# Substitutions in a minibinder against a DUF3224 domain-containing protein

Target, a DUF3224 domain-containing protein from Actinomycetes: MTEIANSAWETFSWEESHYLEPVDGPPLIRADVKRVFHGDVEGTGEAVLLCCRPDEKSAGYVSTEHIVATLAGRSGTFVVQHGASMGDDRPQTLGFVVPNSGTGGLTGLTGTCAFGHDEEGKAYFRLEYQLP

Starting minibinder, 83 residues: NIIITLSRAEAERLAREYVKARAEEEEEEEEEDEDEGFRIPASRISGDNIELIVRAPNGKITASQVRQVLRYLASLLNFAGHI

Predicted structure:
């Protein structure tokens, strides 16, 4: 049975640099990011994002994020990969738990996920998951 | 390199003012890429501090380069605040 976890999150560290500066086109960016999660997922995340911001309105990113947390009373770790486009009239999103990335009490965790902001601008992390 | 250090509140204010101003004059932005060697290769947000690493080969920052710094800042804060 698929369960739903809703959490708030906050980024407390963001360190970015250009890893490629093409002759033509926007630079490519690596960001090292640290976050805290509160709610159904309670813990911390560390991620590397690969980003592109061609202008003030347009951006895209992908992320691999290692989360250390308690979920459904079980403690462990898991990895999500997620991403989105912004400023596009057809935004793309993705989010999933990397298969077999769960450890400890989260061994066997599977699911999909989304990072976003609610109507009030509050950051949310939604995880639709199964635990054995 | 030049390190520009701002509080988050200062950075947010400057970014908002830049976005408003750019909405009123949007055509003039394209001439700024003539700035040879000027780059903003890195930045860091940590707590209430924002640091920008700016490469200015001539050791000085022109008015058009100030606009580039503000554009970078607006883009950074919008992006980092939403992911």
């Amino acid at each position: 049975m698929t369960e739903i976890a809703n959490s708030a999150w906050e980024t407390f560290s963001w360190e970015e640099s250009h890893y490629l500066e093409p002759v033509d086109g926007p630079p490519l960016i690596r960001a090292d990011v640290k976050r805290v999660f509160h709610g159904d997922v309670e813990g911390t995340g560390e991620a590397v994002l690969l980003c592109c911001r061609p202008d003030e309105k347009s951006a895209g990113y992908v992320s691999t994020e290692h989360i250390v947390a308690t979920l459904a009373g079980r403690s462990g770790t898991f990895v999500v990969q997620h991403g989105a486009s912004m400023g596009d009239d057809r935004p793309q999103t993705l989010g999933f738990v990397v298969p077999n990335s769960g450890t400890g009490g989260l061994t066997g965790l599977t699911g999909t996920c989304a990072f976003g902001h609610d109507e009030e601008g509050k950051a949310y992390f939604r995880l639709e998951y199964q635990l054995p | 390199n030049i390190i520009i250090t701002l509080s988050r509140a200062e950075a947010e204010r400057l970014a908002r003012e830049y976005v408003k101003a750019r909405a009123e004059e949007e055509e003039e932005e394209e001439e700024e890429d003539e700035d040879e060697g000027f780059r903003i290769p890195a930045s860091r947000i940590s707590g209430d501090n924002i640091e920008l690493i700016v490469r200015a080969p001539n050791g000085k920052i022109t008015a058009s380069q100030v606009r580039q710094v503000l554009r970078y800042l607006a883009s950074l804060l919008n992006f980092a605040g939403h992911i």

All structures and binding outcomes described here were computational estimates, and none was measured.

The starting binder met the site in two ways. Its second strand ran alongside the target strand from Trp14 to His18, joined by backbone hydrogen bonds. Its second helix and C-terminus set Phe79 and Ile83 against a largely hydrophobic patch formed by target Trp14, Leu49, Cys51, Ala59, Tyr61 and Met86. Nearby, binder Tyr72 and Ser75 hydrogen-bonded to target Glu16 and Arg53, respectively.

Each design was made from, and compared with, the best one up to that point, called the parent sequence.

## Design 1

Putting Glu29Lys + Ile40Thr + Arg44His into the binder made its predicted affinity fall sharply. In the parent sequence, Ile40 had made a backbone hydrogen bond to target His18, Arg44 had rested against target Glu15, and the loop residue Glu29 had no consistent partner. The variant could not be placed reliably on the target, so no new contacts were available to explain the loss. The substitutions were discarded.

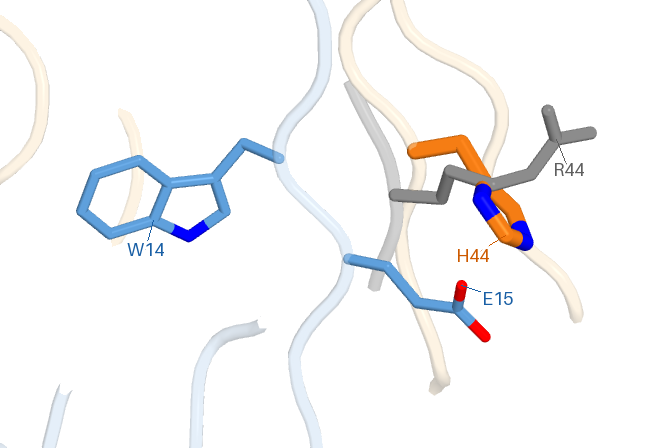
Binder Arg44His beside target Trp14 and Glu15, with the old side chain in gray, the new one in orange and target residues in blue. These views use one predicted model apiece and draw its polar contacts as dashes; the text counts only contacts that most of the models share.

## Design 2

The Pro41Lys + Phe79Met + Ile83Val variant's predicted engagement with the target remained about steady. Binder Lys41 lost proline's backbone bond to target His18, and Met79 stayed on the hydrophobic patch without reaching target Ala59 or Tyr61. However, binder Val83 added target Met86, while binder Ser43 and Tyr72 gained hydrogen bonds to target Glu16 and His18, respectively. Gains and losses may have cancelled, and the parent sequence stayed.

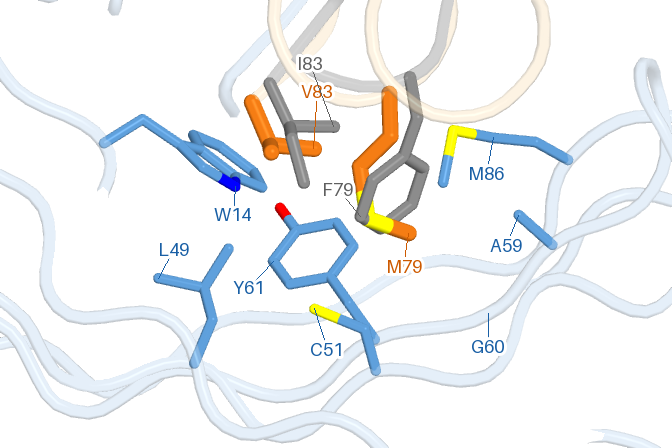
Binder Phe79Met + Ile83Val among target Trp14, Leu49, Cys51, Tyr61 and Met86.

## Design 3

According to the structural model, Arg22Lys + Ser43Ala + Ile83Val increased binding to the target. In the binder's first helix, Lys22 reached the acidic target Glu56, where arginine had made no lasting contact. Binder Ala43 kept the backbone pairing with target Glu16 and also packed against it. Binder Val83 preserved isoleucine's contacts and added target Met86. Elsewhere, binder Tyr72 bonded to target His18, and binder Leu76 met target Trp14.

Closer packing and a complementary charge plausibly helped, although no substitution was tested alone. All three were carried forward in the new parent sequence.

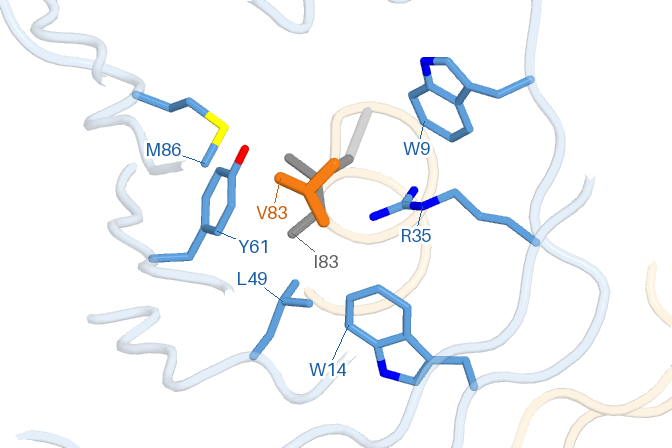
Binder Ile83Val with target Trp14, Arg35, Leu49, Tyr61 and Met86.

## Design 4

Model output for Ile45Trp + Val83Leu showed severely impaired binding. On the binder strand, Trp45 kept the backbone pairing with target Trp14 and added target Thr11, but nearby binder Gly47 lost its pairing with target Phe12. The terminal Leu83 gained a backbone bond to target Thr11 and gave up target Met86. Binder Tyr18 also lost a hydrogen bond to target Glu56. The bulky indole may have disturbed the end of the paired strand, and neither substitution was kept.

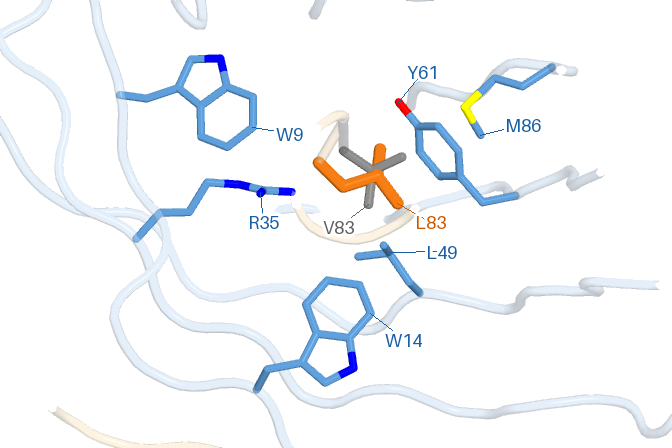
Binder Val83Leu with target Trp14, Arg35, Leu49, Tyr61 and Met86.

## Design 5

Variant Pro41Glu + Asn78Trp was predicted to be affinity-enhancing. In the binder's second helix, Asn78 had only grazed target Glu56, whereas tryptophan spread across target Glu56, Lys57, Ser58, Ala59 and Met86. Binder Phe79 also gained target Leu49, and binder His82 gained target Met86.

On the binder strand, Glu41 lost the backbone bond to target His18, and Arg44 lost a salt bridge to target Glu15. Surface buried by the broad indole ring therefore seemed the likelier source of the gain, though the two substitutions were not separated. Both entered the parent sequence.

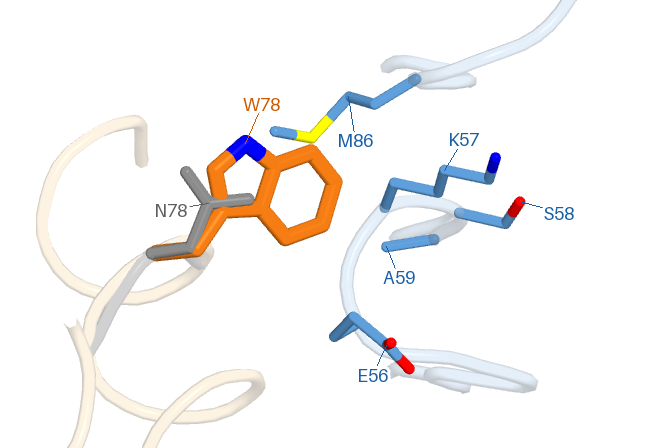
Binder Asn78Trp with target Glu56, Lys57, Ser58, Ala59 and Met86.

## Design 6

When Ser7Thr + Trp78Arg + His82Gln went into the binder, predicted affinity held. Binder position 7 lay outside the interface with either residue. Binder Arg78 covered less of the target than tryptophan, but lay against target Glu56 and bonded to its backbone, perhaps replacing lost packing with a polar interaction. Binder Gln82 only brushed target Met86 and His117, where histidine had packed. The parent sequence was retained.

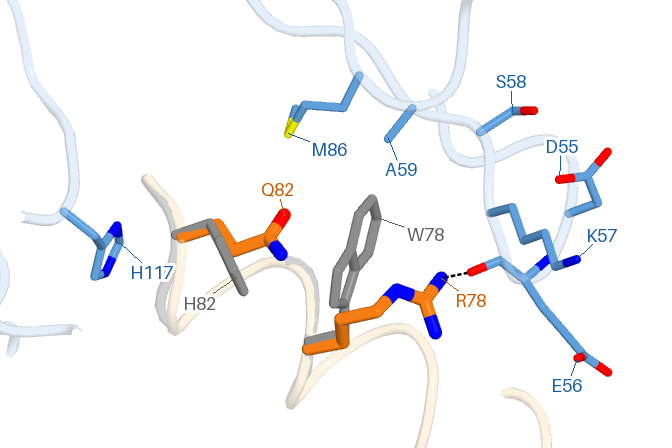
Binder Trp78Arg + His82Gln with target Asp55 through Ala59, Met86 and His117.

## Design 7

The Arg39His + Leu76Trp + Gly81Phe variant's modelled engagement faded markedly. On the binder strand, His39 lost arginine's salt bridge to target Glu21. In the helix, Trp76 kept target Trp14 and added target Arg53, while Phe81 preserved the backbone bond to target His117. These contacts did little to explain so large a drop. Crowding by two larger aromatic side chains was one possibility, and the design was set aside.

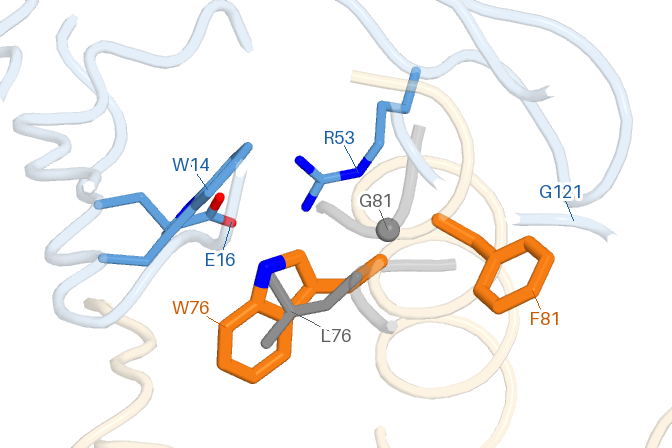
Binder Leu76Trp + Gly81Phe with target Trp14, Glu16, Arg53 and Gly121.

## Design 8

In the structural model, Ala43His + Arg44Trp + Tyr72His greatly decreased binding. Binder His43 lay against target Glu15 instead of pairing with target Glu16, and binder Trp44 left target Glu15 to pair with target Trp14, suggesting that the strands had slipped in register. On the binder helix, the shorter His72 kept a hydrogen bond to target Glu16 but lost tyrosine's packing and its bond to target His18. None was carried forward.

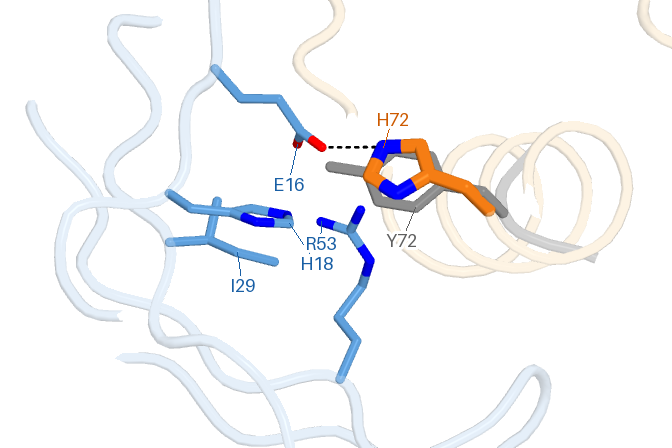
Binder Tyr72His with target Glu16, His18, Ile29 and Arg53.

## Design 9

For Ala42Ser + His82Gln, the model reported essentially unaltered binding. Binder Ser42 sat against target Ser17 as alanine had, and binder Gln82 matched histidine's packing on target Met86 and His117. Side chains of similar size apparently served equally well here. The parent sequence did not change.

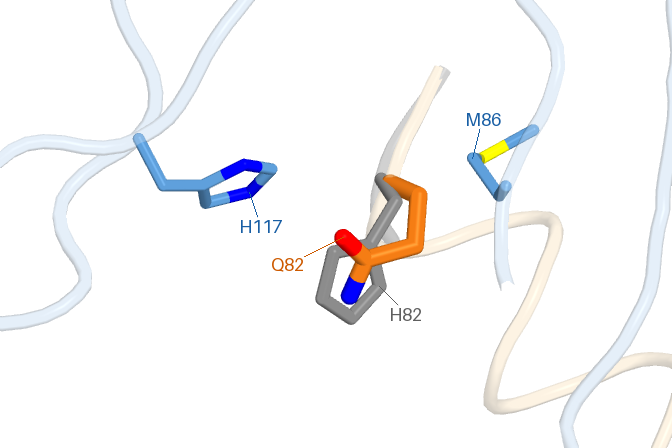
Binder His82Gln with target Met86 and His117.

## Design 10

Variant Ala43Gly + Tyr72Ala + Ser75Gln was computed to be strongly affinity-lowering. Binder Ala72 could not reach target Glu16 or His18, and Gly43 kept a backbone bond to target Glu16 but no packing. Binder Gln75 exchanged serine's bond to target Arg53 for the backbone of target Asp55 and Glu56, while binder Trp78 lost target Lys57 and Ser58. Stripping side chains from around target Glu16 probably loosened the place where the binder's strand and helix acted together. The design was dropped.

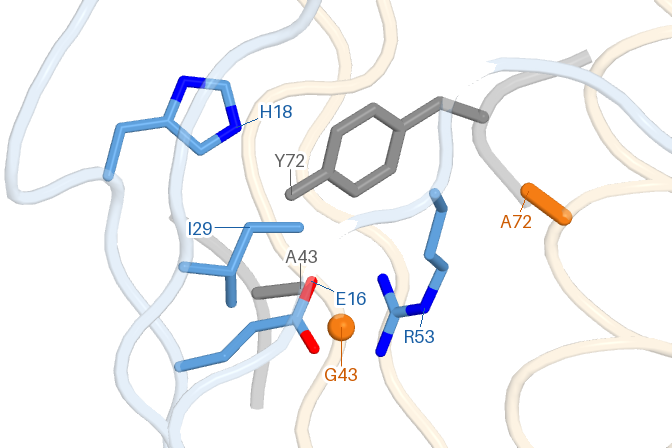
Binder Ala43Gly + Tyr72Ala with target Glu16, His18, Ile29 and Arg53.

## Design 11

With Val19Leu + His82Gln in the binder, expected affinity stayed about level. The longer Leu19 reached from the first helix to target Glu56, which valine had not steadily contacted. Binder Gln82 kept target Met86 but let go of target His117. Both changes appeared peripheral, and neither was adopted.

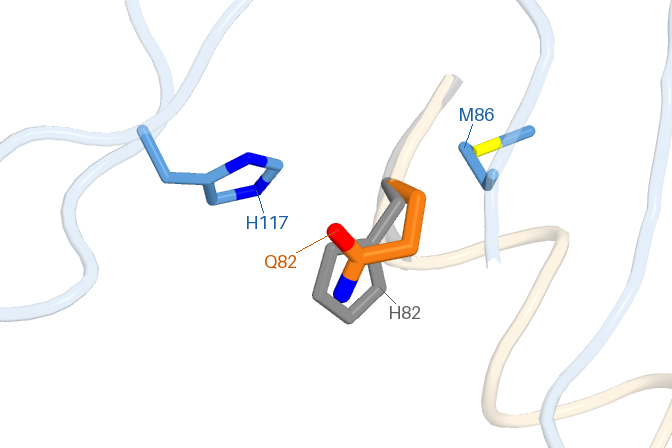
Binder His82Gln beside target Met86 and His117.

## Design 12

The Arg39Asp + Glu41Asp + Ala42Gly variant's engagement was predicted to remain steady. Binder position 39 lost its salt bridge to target Glu21, and both new aspartates sat near that like charge. Binder Gly42 merely skimmed target Ser17, against which alanine had packed. The apparent repulsion cost little, perhaps because water screened the charges at this end of the strand. This also made the lost salt bridge an unlikely sole cause of the drop in design 7. The parent sequence stood.

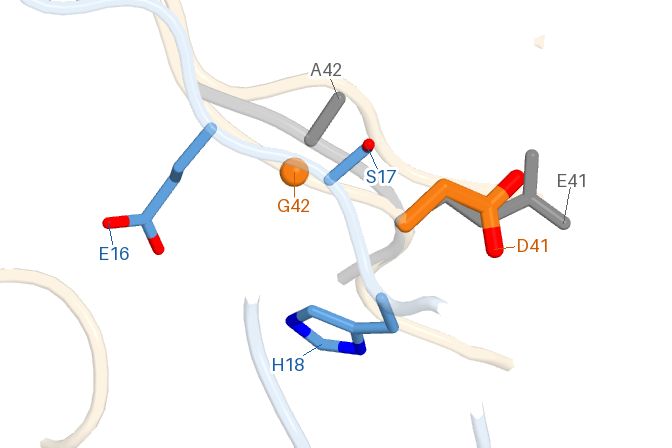
Binder Glu41Asp + Ala42Gly with target Glu16, Ser17 and His18.

## Design 13

According to the model, Glu41Ser + Ala43Tyr + Phe79Ser decreased binding drastically. No trustworthy arrangement of the complex emerged. Binder Glu41 had made only glancing contacts, but Ala43 had fitted against target Glu16, and Phe79 had filled the centre of the hydrophobic patch. A small polar serine would probably leave that patch uncovered, and tyrosine might obstruct the strand pairing. Either could have accounted for the result, and the variant was discarded.

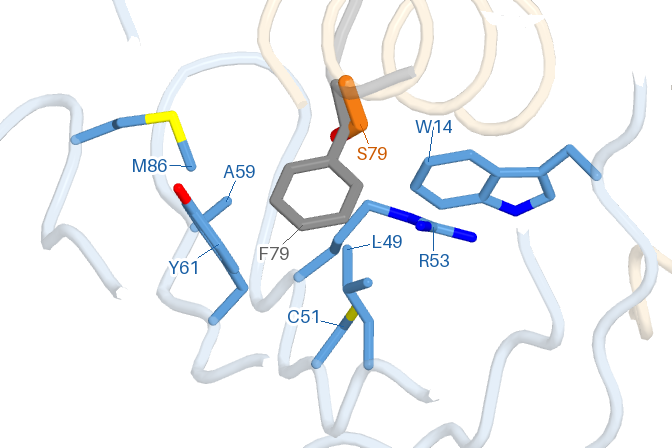
Binder Phe79Ser with target Trp14, Leu49, Cys51, Arg53, Ala59, Tyr61 and Met86.

## Design 14

Model output for Asn49Glu + Ala80Arg + His82Gln indicated little change in binding. Position 49, on the binder's third strand, stayed out of contact. Binder Arg80 kept alanine's contact with target Trp14 and extended to bond with the backbone of target Thr11, while binder Gln82 retained only target Met86. Arginine's flexibility may have let it fit at the edge of the patch. The parent sequence was kept.

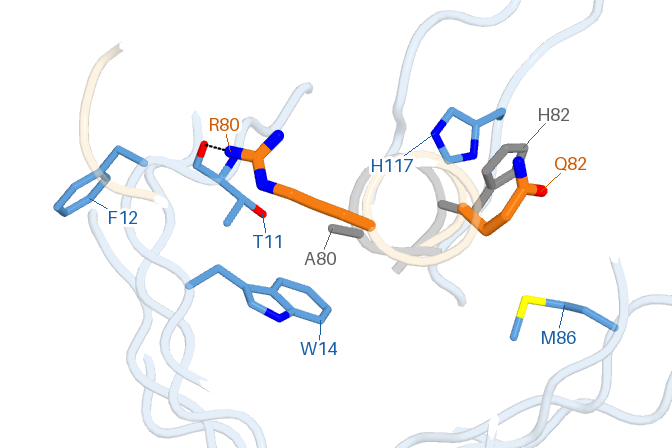
Binder Ala80Arg + His82Gln with target Thr11, Phe12, Trp14, Met86 and His117.

## Design 15

Variant Ala43Lys + Arg71Tyr + Ser75Arg was predicted to lower affinity substantially. Binder Lys43 preserved the contacts with target Glu16, and Tyr71 engaged target Glu56 more closely than arginine had. Binder Arg75 lay against target Asp55 and Glu56 but lost serine's bond to target Arg53. Binder Ile40, Ala42 and Trp78 also lost contacts with target His18, Ser17 and Lys57, respectively. The longer side chains at binder positions 43 and 75 may have wedged the surfaces apart despite their favorable charge. Nothing was carried forward.

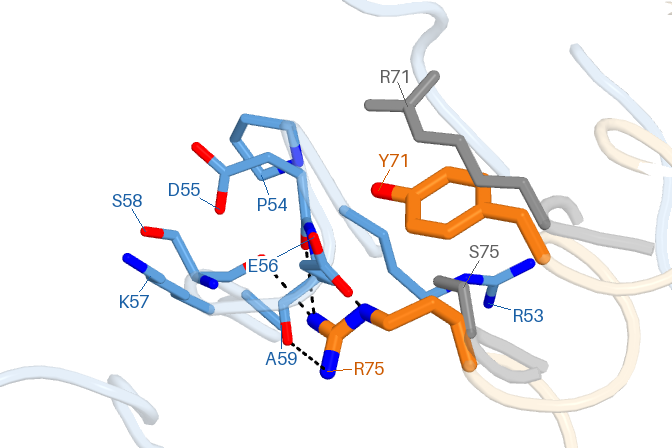
Binder Arg71Tyr + Ser75Arg with target Arg53 through Ala59.

## Design 16

Introducing Ile45Leu + Ser46Ile + Val83Ile made computed affinity fall steeply. On the binder strand, Leu45 kept its backbone pairing but moved its packing from target Trp14 to Phe12, and Ile46 picked up target Ser13 and Glu15. Binder Ile83 left the hydrophobic patch and lost the backbone bond to target Arg35. Isoleucine had fitted there in the starting binder, so its displacement may have followed from the strand substitutions. The parent sequence remained.

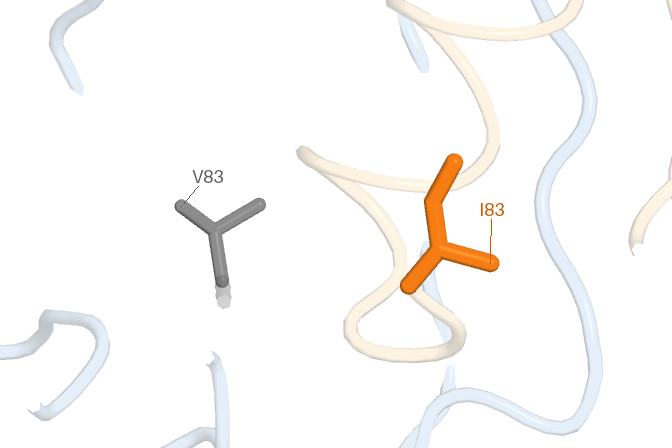
Binder Val83Ile, with the old binder laid onto the new pose and no target residue near enough to draw.

## Design 17

The Tyr72Asn + His82Leu variant's predicted engagement weakened greatly. The short binder Asn72 lost target Glu16 and His18, and Leu82 left target Met86 and His117. The binder shifted on the target, breaking the bond from its Ser75 to target Arg53, and a new salt bridge from its Arg8 to target Glu10 did not compensate. As in designs 8 and 10, removing the tyrosine was a plausible cause, though never an isolated one. The substitutions were not kept.

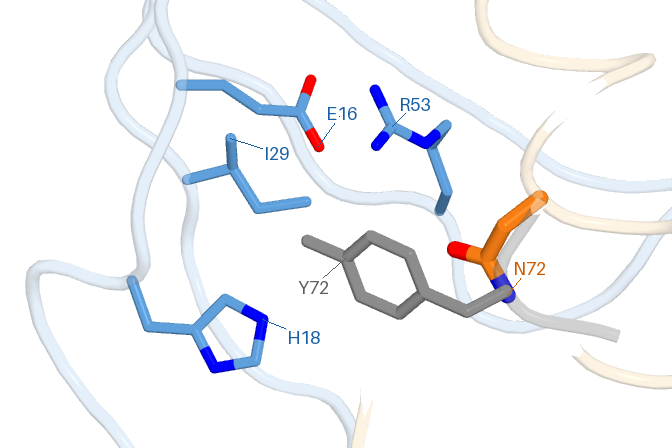
Binder Tyr72Asn with target Glu16, His18, Ile29 and Arg53.

## What the target wants from a binder

The best overall was design 5, carrying Arg22Lys + Pro41Glu + Ser43Ala + Asn78Trp + Ile83Val. It was predicted to bind far better than the starting binder, with a confidently modelled interface.

Final sequence: NIIITLSRAEAERLAREYVKAKAEEEEEEEEEDEDEGFRIEAARISGDNIELIVRAPNGKITASQVRQVLRYLASLLWFAGHV

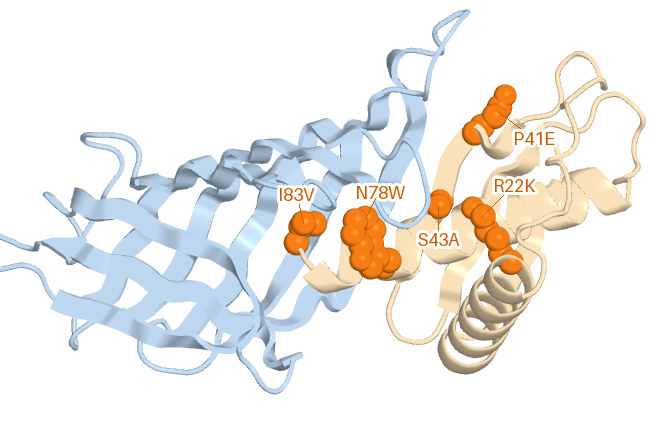
The whole final complex, with the target in pale blue, the binder in pale orange and side chains that differ from the start as orange spheres.

The predictions favored a binder strand paired in register, with Ala43, Ile45 and the adjoining Gly47 bonded to the backbone of target Glu16, Trp14 and Phe12. Over the hydrophobic patch, they favored a large nonpolar side chain at binder position 79 (phenylalanine, with methionine tolerated) and a beta-branched one at 83, preferably valine. Around the patch, they favored binder Tyr72 spanning target Glu16 and His18, and a small Ser75 bonding to target Arg53. Binder position 78 suited a side chain long enough to lie against target Glu56, either tryptophan or arginine.

Modelled binding tolerated charge changes at binder positions 39 and 41, small residues at 42, arginine at 80 and glutamine at 82. The predictions argued against replacing binder Tyr72, making 79 small and polar, lengthening 75, or adding bulk at 43, 45, 76 and 81. Because the substitutions always came in groups, these preferences for individual positions remained inferences.